# Tuning a minibinder against Enterococcus sigma-70

The target is the RNA polymerase subunit sigma-70 from Enterococcus.

Target sequence: MIKSDEEELENLIREYSKLLYVVALSILGRTAKKEDIDEIISDVFLRYWRYSDRYDSERGSLKNYLVLLTKSMSINQLKKNRRVFLPLVEFPLEDLQEEAERQTDIWNLFFEALLLLDEPTREICLERYFYELKPKVIANNLGLSVVEVKNRLYRGKKKIRKEMEYLMLEQGGTQT

Starting binder: SRRRRRRDSRRERLEFLASLFRLLYRAYKKLRRLEDDDDDDDEEGRERIREARQFARALEAIVFRVEEEDRR

The predicted pose of the binder on its target:
């Protein structure tokens, strides 16, 4: 019933996630929590999912619509956090995309390594090392003991480090 | 140059999968918050939960398909 909607959603995520991340980052500032930015991007795509049949074509391309939603939600996040931030959103879109690519290289290796882990270790390591949540909070979120979370973090960290080192060697081997 | 194109293609797939995983994690966390909020029995609240669940399941289906393609 919604397979064509899933394919369109997949295409939009593939094409626009990096751009939307940088747009949100440019408004929230470089010290913004990664989880806040990811939440905004997820909410943007959820908003599209809810209303995907009829976006307002009079307002321009779908790209511009997603960017507008991202800006609006980022500004609302600033108000919710009660932070005073002077946006530095004078970067052209092309420069924003380049900045996103530079900032995500090491995290791409991390997420690639994360894919080698089974659940719940994958989610535990994501929460600990990307979102910087403390083990007690992770245990509470997942309904696990703190001891189990710490044990899985220890083993997961070793696997992640090993895989990232392997992947770095492969990338370093791409000399011209 | 075919070697560089193959590595770039694999890198793009893994970047996409990482993006999907982060979005899926946030989608399920939002769904949990909506379900744990004091439920209004009104139709609007139930519809938001239903839509958030459908979105999370759509992302999960996409992740599963992309993971299968990587495995052959």

All structures and effects here come from computation, not experiment.

## 1. R11→K + I62→R

Does mutating the binder with R11→K + I62→R weaken binding?

Result: Yes, a large drop is predicted. In helix 1, K11 preserves the salt bridge to target D105. In helix 2, R62 pairs with target E10 but leaves L9 and approaches the like-charged R14. The binder shifts, and its R65 loses target E10, so the new bridge may merely replace an old one. The starting design remains the current lead.

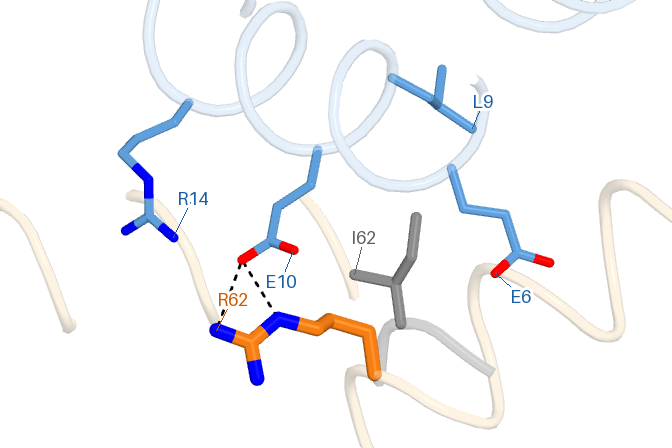
I62→R near target L9, E10 and R14, with the old side chain gray, the new one orange and target residues blue. These views use one predicted model apiece and draw its polar contacts as dashes; only those that persist from model to model count as bonds in the text.

## 2. R22→Q + L23→K + V66→I

If we swap in R22→Q + L23→K + V66→I, does the binder hold on differently?

Result: Yes, its predicted hold is far weaker. No reliable pose emerges, so only the old contacts offer clues. The mutations remove R22's salt bridge to target D38 and put a charge where L23 nestled against target I13, I41 and F45. Either could be costly, whereas V66 hardly reached the target.

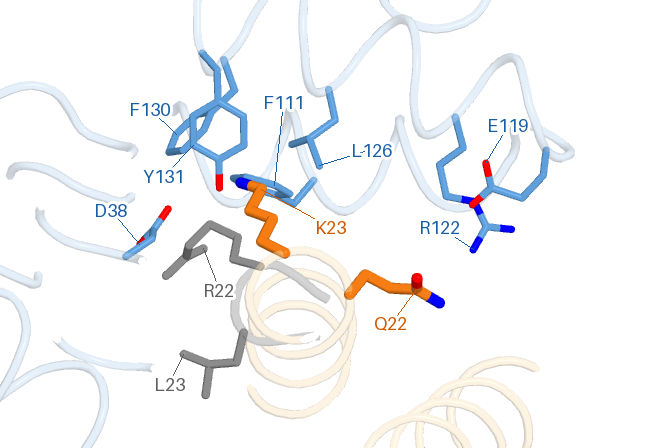
L23→K and R22→Q overlaid on the earlier pose, with target D38, F111 and F130.

## 3. E15→D + R22→W

Could E15→D + R22→W cost the binder some grip?

Result: Yes, the modelled grip loosens greatly. The shorter D15 loses glutamate's salt bridge to target K18 and hydrogen bond to N108. W22 lies against target F111, L126, F130 and Y131 but cannot pair with D38. Aromatic contact apparently fails to repay these polar losses.

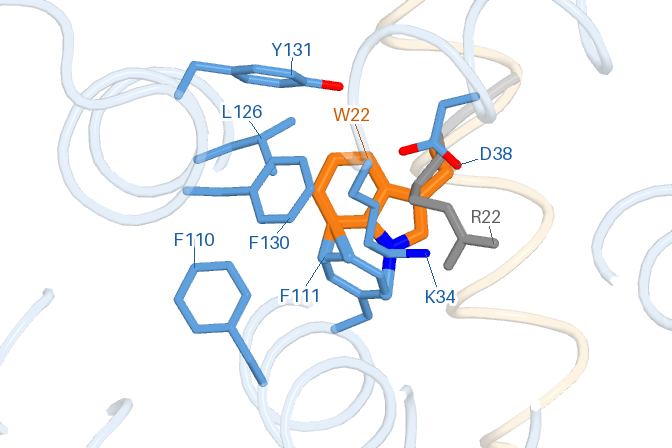
R22→W among target D38, F111, F130 and Y131.

## 4. E15→I + R26→L + R33→P

Does E15→I + R26→L + R33→P bring stronger binding than the current lead's?

Result: No, predicted binding weakens sharply. Salt bridges to target K18, E35 and E39 disappear, though L26 still rests against target D38 and E39 and adds S42. Proline may also distort helix 1. The binder moves, and its R11, L14 and L17 lose their partners.

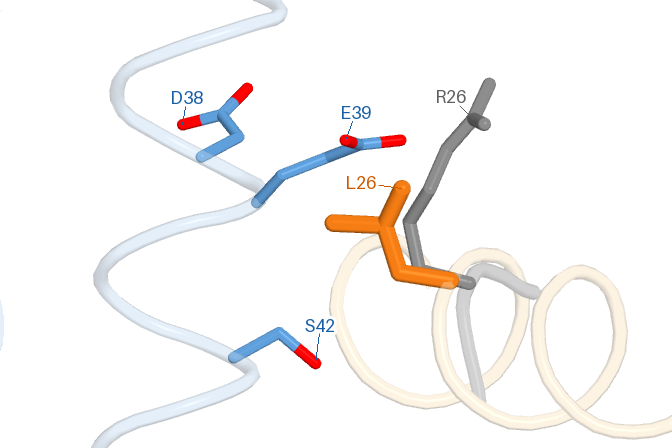
R26→L beside target D38, E39 and S42, with the old binder overlaid on the new pose.

## 5. L17→A + A18→I

Does L17→A + A18→I sacrifice binding strength?

Result: Yes, predicted strength falls. A17 no longer reaches target L115. I18 adds contact with target N108, but binder R22 comes away from target F111. This stretch of helix 1 may fit best with bulk at 17 and little at 18.

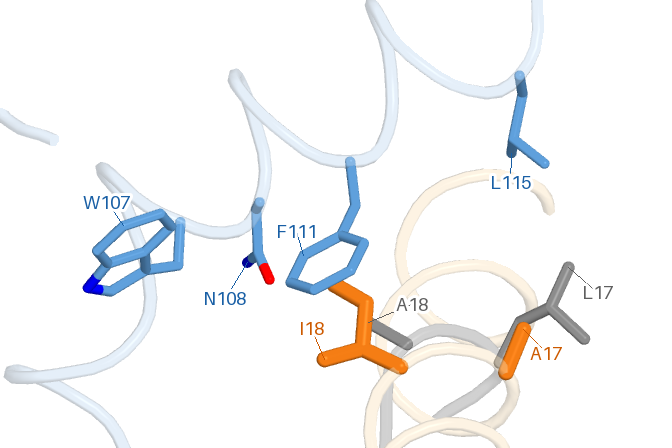
A18→I and L17→A near target N108, F111 and L115.

## 6. E15→Y + L20→W

Does E15→Y + L20→W weaken binding?

Result: Yes, severely, in the prediction. Y15 finds no lasting partner to replace target K18. W20 spreads from target I13 onto E10 and R14, while binder F16 loses target E10 and I13 as the pose changes. The large ring may be crowding its neighbor.

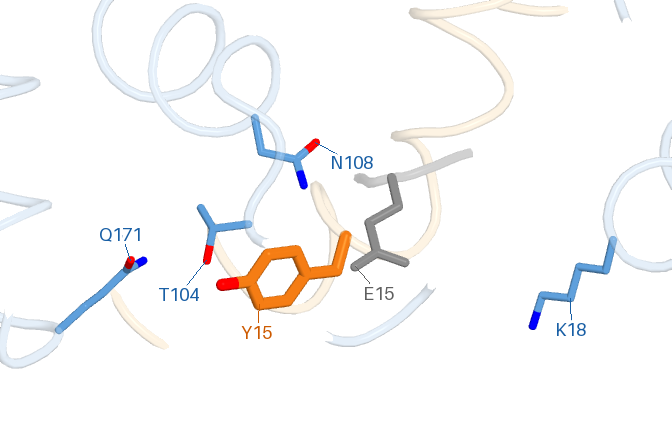
E15→Y near target K18, T104 and N108.

## 7. F16→N + Y25→H + R48→L

With F16→N + Y25→H + R48→L swapped in, does the hold change?

Result: Yes, the computed hold is much poorer, and the pose is too uncertain to interpret. Previously F16 covered target I13, and Y25 lay against target L126 and Y131 while hydrogen-bonding to E127. Smaller, polar replacements probably cover these surfaces poorly. R48 only grazed target R50.

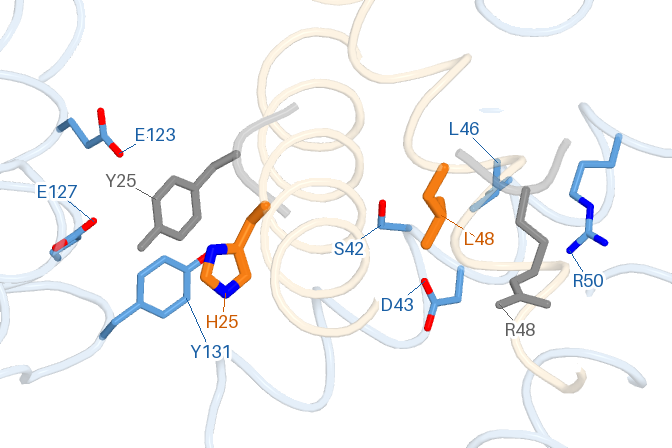
Y25→H and R48→L overlaid on the earlier pose, with target R50, E127 and Y131.

## 8. F16→L + Y28→H

Could F16→L + Y28→H loosen the grip?

Result: No, the predicted grip tightens. L16 keeps phenylalanine's contacts with target E10, I13 and R14, suggesting that a nonpolar side chain suffices without a ring. Neither residue at 28 touches the target steadily. Elsewhere, binder K29 gains a salt bridge to target E35, and binder E15 eases away from the like-charged target D105. Neither mutation can be credited alone, and both enter the current lead.

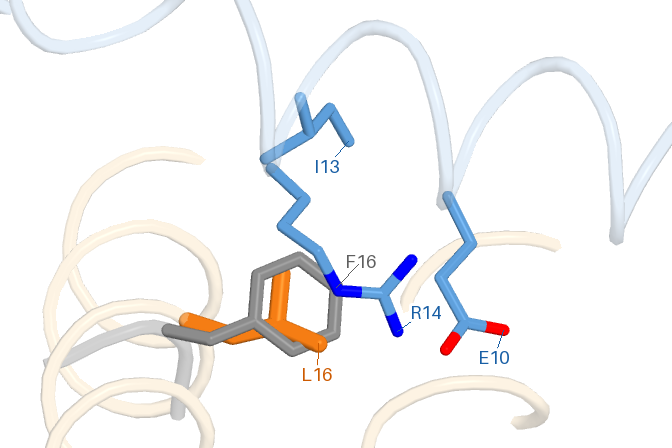
F16→L against target E10, I13 and R14.

## 9. R26→L + Q54→S + E67→V

Does R26→L + Q54→S + E67→V bind more strongly than the current lead?

Result: Yes, stronger binding is predicted. L26 gives up salt bridges to target E35 and E39 but stays against D38, E39 and S42. In helix 2, S54 hydrogen-bonds to target W49, which glutamine only brushed, while V67 drops a bridge to target R122. Binder L14, F21 and R22 gain contact with target F111, R122 and Y131, respectively, so closer packing may outweigh the lost charge pairs.

All three mutations are carried forward. R26→L also appeared in variant 4, a reminder that a combination's outcome says little about any one member.

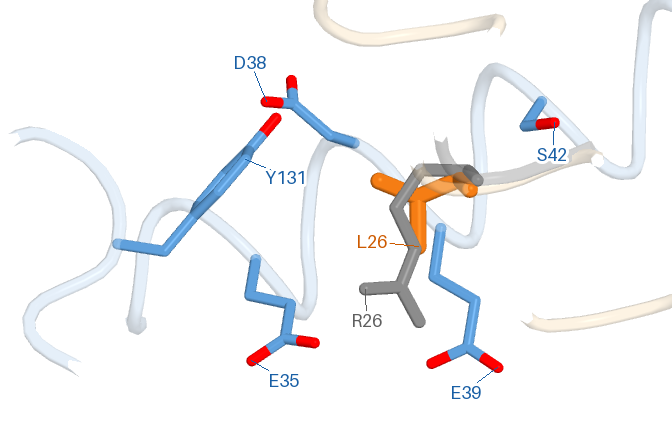
R26→L with target E35, D38, E39 and S42.

## 10. L16→M + R22→A + Y25→K

Is strength sacrificed by L16→M + R22→A + Y25→K?

Result: Yes, modelled strength declines. M16 loses target E10, and A22 keeps only a nonionic contact with target D38. K25 touches target F130 in place of tyrosine's broad footing on E35, E123, E127, Y131 and L133. Perhaps for lack of these anchors, the binder slides, bringing its F21 toward target T104 and W107.

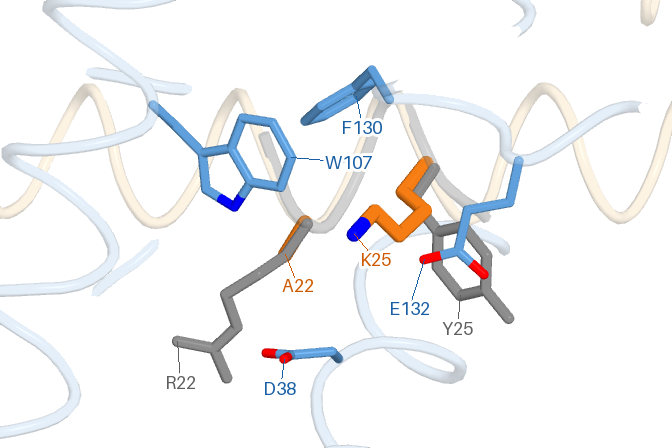
Y25→K and R22→A near target D38 and F130, with the old binder overlaid on the new pose.

## 11. R22→L + K30→Y

Does R22→L + K30→Y weaken binding?

Result: Yes, the predicted loss is large. L22 and Y30 still touch target D38 and L46, respectively, but cannot form salt bridges to target D38 and D43. Position 22 also leaves target F111, F130 and Y131 as the binder shifts. This acidic face seems to favor long, positive side chains at these positions.

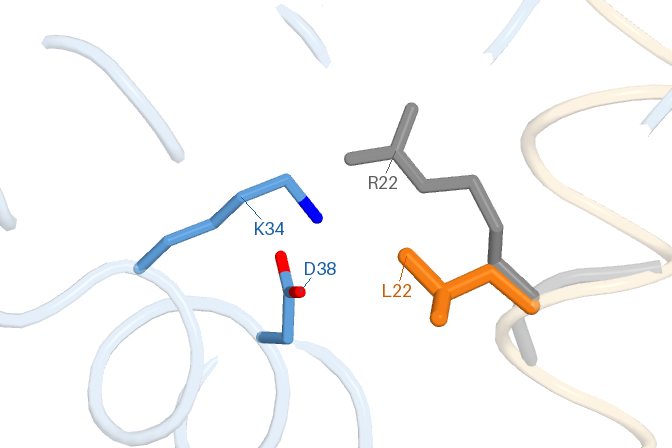
R22→L near target K34 and D38, with the old binder overlaid on the new pose.

## 12. S19→T + K29→N + F55→Y

If we swap in S19→T + K29→N + F55→Y, does the binder hold differently?

Result: Yes, it is expected to hold less well. T19, like serine, only skims the target, and N29 loses the bridge to target E35. Y55 retains target L9, F45, L46 and W49 and adds a hydrogen bond to the S42 backbone. Yet the pose shifts, so an extra bond need not mean a better overall fit.

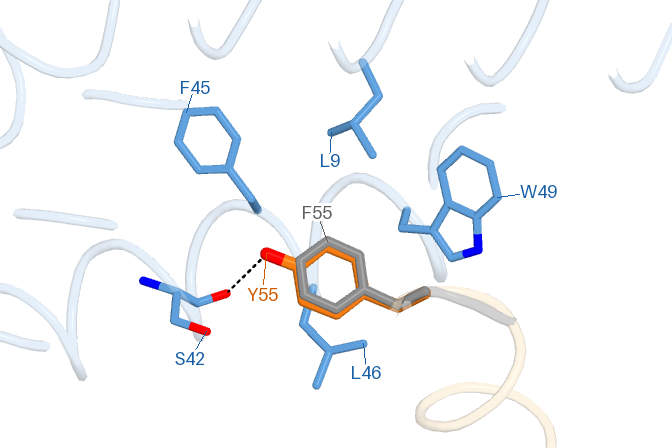
F55→Y among target S42, F45, L46 and W49, with the old binder overlaid on the new pose.

## 13. F21→N + K29→M

Could F21→N + K29→M cost some grip?

Result: Yes, the computed grip loosens greatly. F21 sat against target F111, L115 and R122, whereas N21 meets W107 and F111 in a displaced pose. A small amide is probably poor cover for that largely nonpolar patch. The uncharged M29 also forfeits the bridge to target E35.

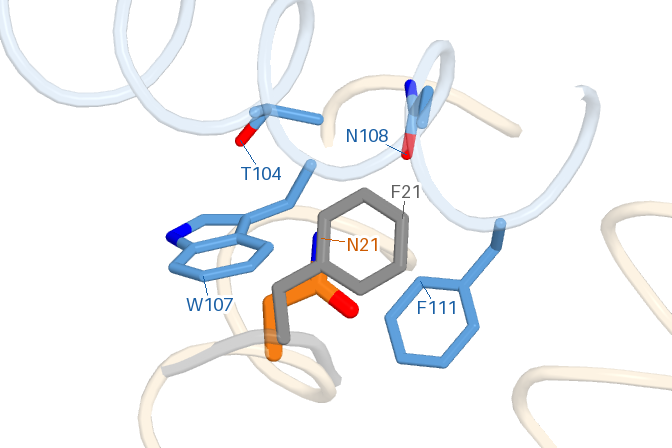
F21→N near target W107 and F111, with the old binder overlaid on the new pose.

## 14. R11→E + R22→A

Does R11→E + R22→A improve on the current lead's binding?

Result: No, predicted binding weakens. Reversing the charge at 11 ends the pairing with target D105, and A22 scarcely reaches target D38. The binder moves, and its L14 leaves target N108, F111 and E112. The arginines may help hold helix 1 in register.

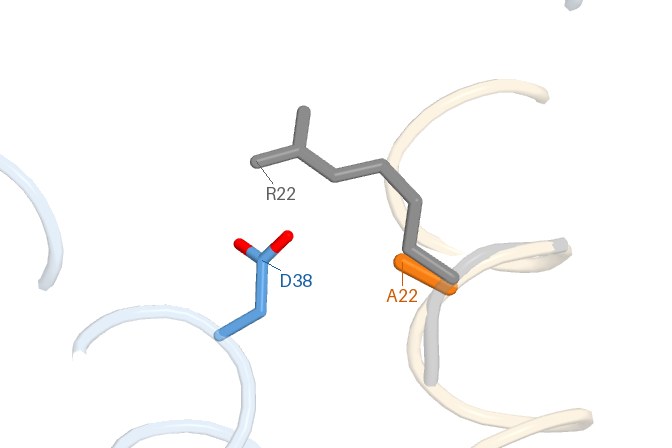
R22→A beside target D38, with the old binder overlaid on the new pose.

## 15. R22→S + L23→K + L26→N

Does R22→S + L23→K + L26→N sacrifice strength?

Result: Yes, predicted strength drops. S22 loses the bridge to target D38, and N26 retains only target E39. In a shifted pose, K23 hydrogen-bonds to target S17 and S42 but loses I41. These polar contacts seem insufficient to replace the lost packing and charge pairing.

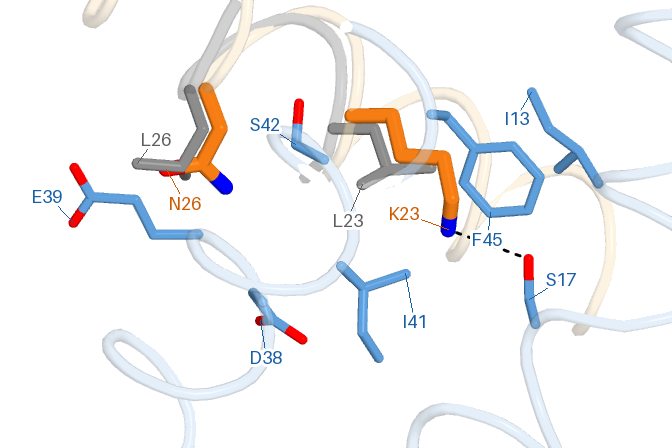
L23→K and L26→N near target S17, E39 and S42, with the old binder overlaid on the new pose.

## 16. A27→H + K30→N

Does A27→H + K30→N weaken binding?

Result: Yes, by a wide margin in the model. N30 loses lysine's bridge to target D43 and its contact with L46, which the bulkier H27 now touches. Either the missing charge or the added bulk could explain why the binder shifts.

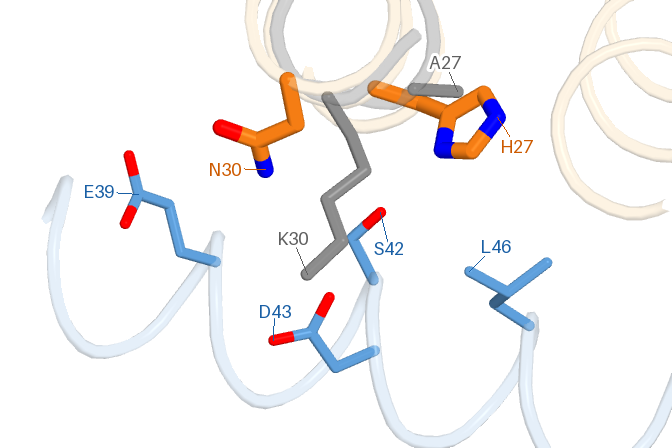
K30→N and A27→H near target D43 and L46, with the old binder overlaid on the new pose.

## 17. R32→Y + A61→Q + R65→I

Does swapping in R32→Y + A61→Q + R65→I alter the hold?

Result: Yes, the predicted hold slackens. Y32 loses a hydrogen bond to the backbone of target N141, and I65 loses a salt bridge to target E10. Q61 stays marginal near target E6. The outlying polar contacts therefore appear to contribute.

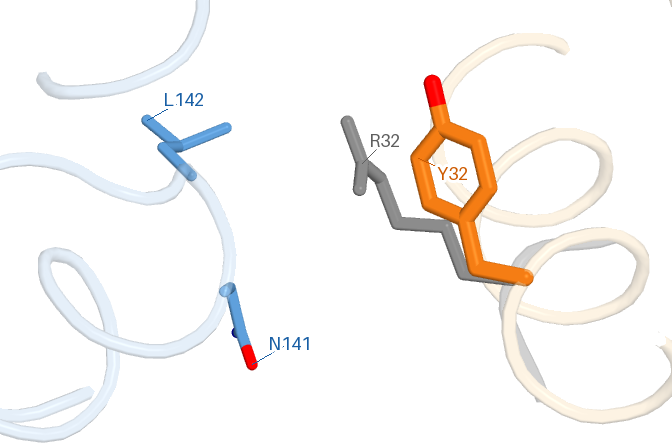
R32→Y near target N141 and L142.

## 18. A18→V + L26→Y + K30→P

Could A18→V + L26→Y + K30→P cost the binder grip?

Result: Yes, the modelled grip is far looser. As the binder shifts, V18 moves from target F111 to A100, E101 and T104, and Y26 trades target S42 for E35. P30 removes the bridge to target D43 and may kink helix 1.

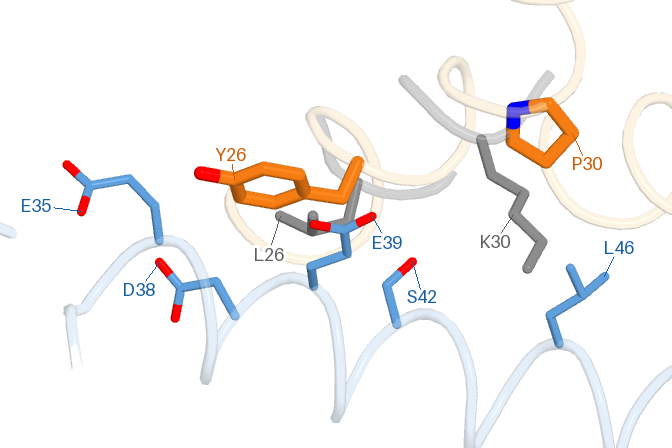
L26→Y and K30→P near target E35, S42 and L46, with the old binder overlaid on the new pose.

## What the predictions favor

The best design is variant 9, which carries F16→L + R26→L + Y28→H + Q54→S + E67→V and has a confidently predicted interface.

Final binder: SRRRRRRDSRRERLELLASLFRLLYLAHKKLRRLEDDDDDDDEEGRERIREARSFARALEAIVFRVVEEDRR

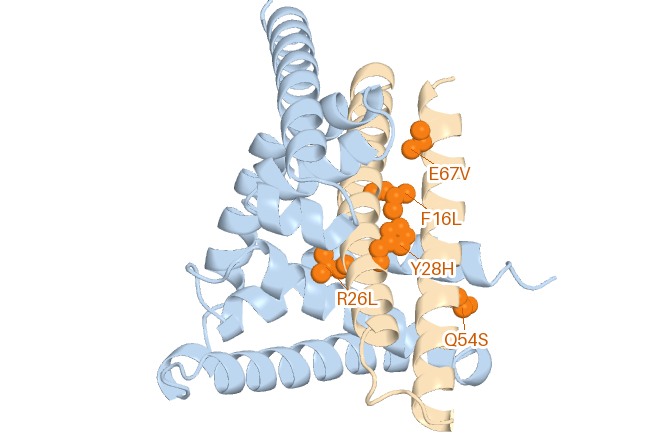
The final complex, with the target pale blue, the binder pale orange and changed side chains as orange spheres.

Because mutations always came in groups, preferences at single positions are inferences. The predictions favor a nonpolar core in helix 1: binder L14, L17, a small A18 and F21 against target F111 and L115, and binder L16, L20 and L23 around target I13. Binder Y25 supplies a broad ring near target Y131, and L26 fits beside target S42. In helix 2, F55 and I62 cover target L9, with F55 and S54 engaging target W49.

Around this core, they favor long, positive binder side chains facing target acids: R11 with D105, R22 with D38, K29 with E35, K30 with D43 and R65 with E10. Binder E15 supplies the opposite charge for target K18. Every variant that replaces E15, R22 or K30 fares worse, although the salt bridges at 26 and 67 can be given up.

The predictions argue against polar or charged residues in the core, extra bulk at 18, 20 or 27, prolines in helix 1, and new contacts that come with shifting the binder out of place.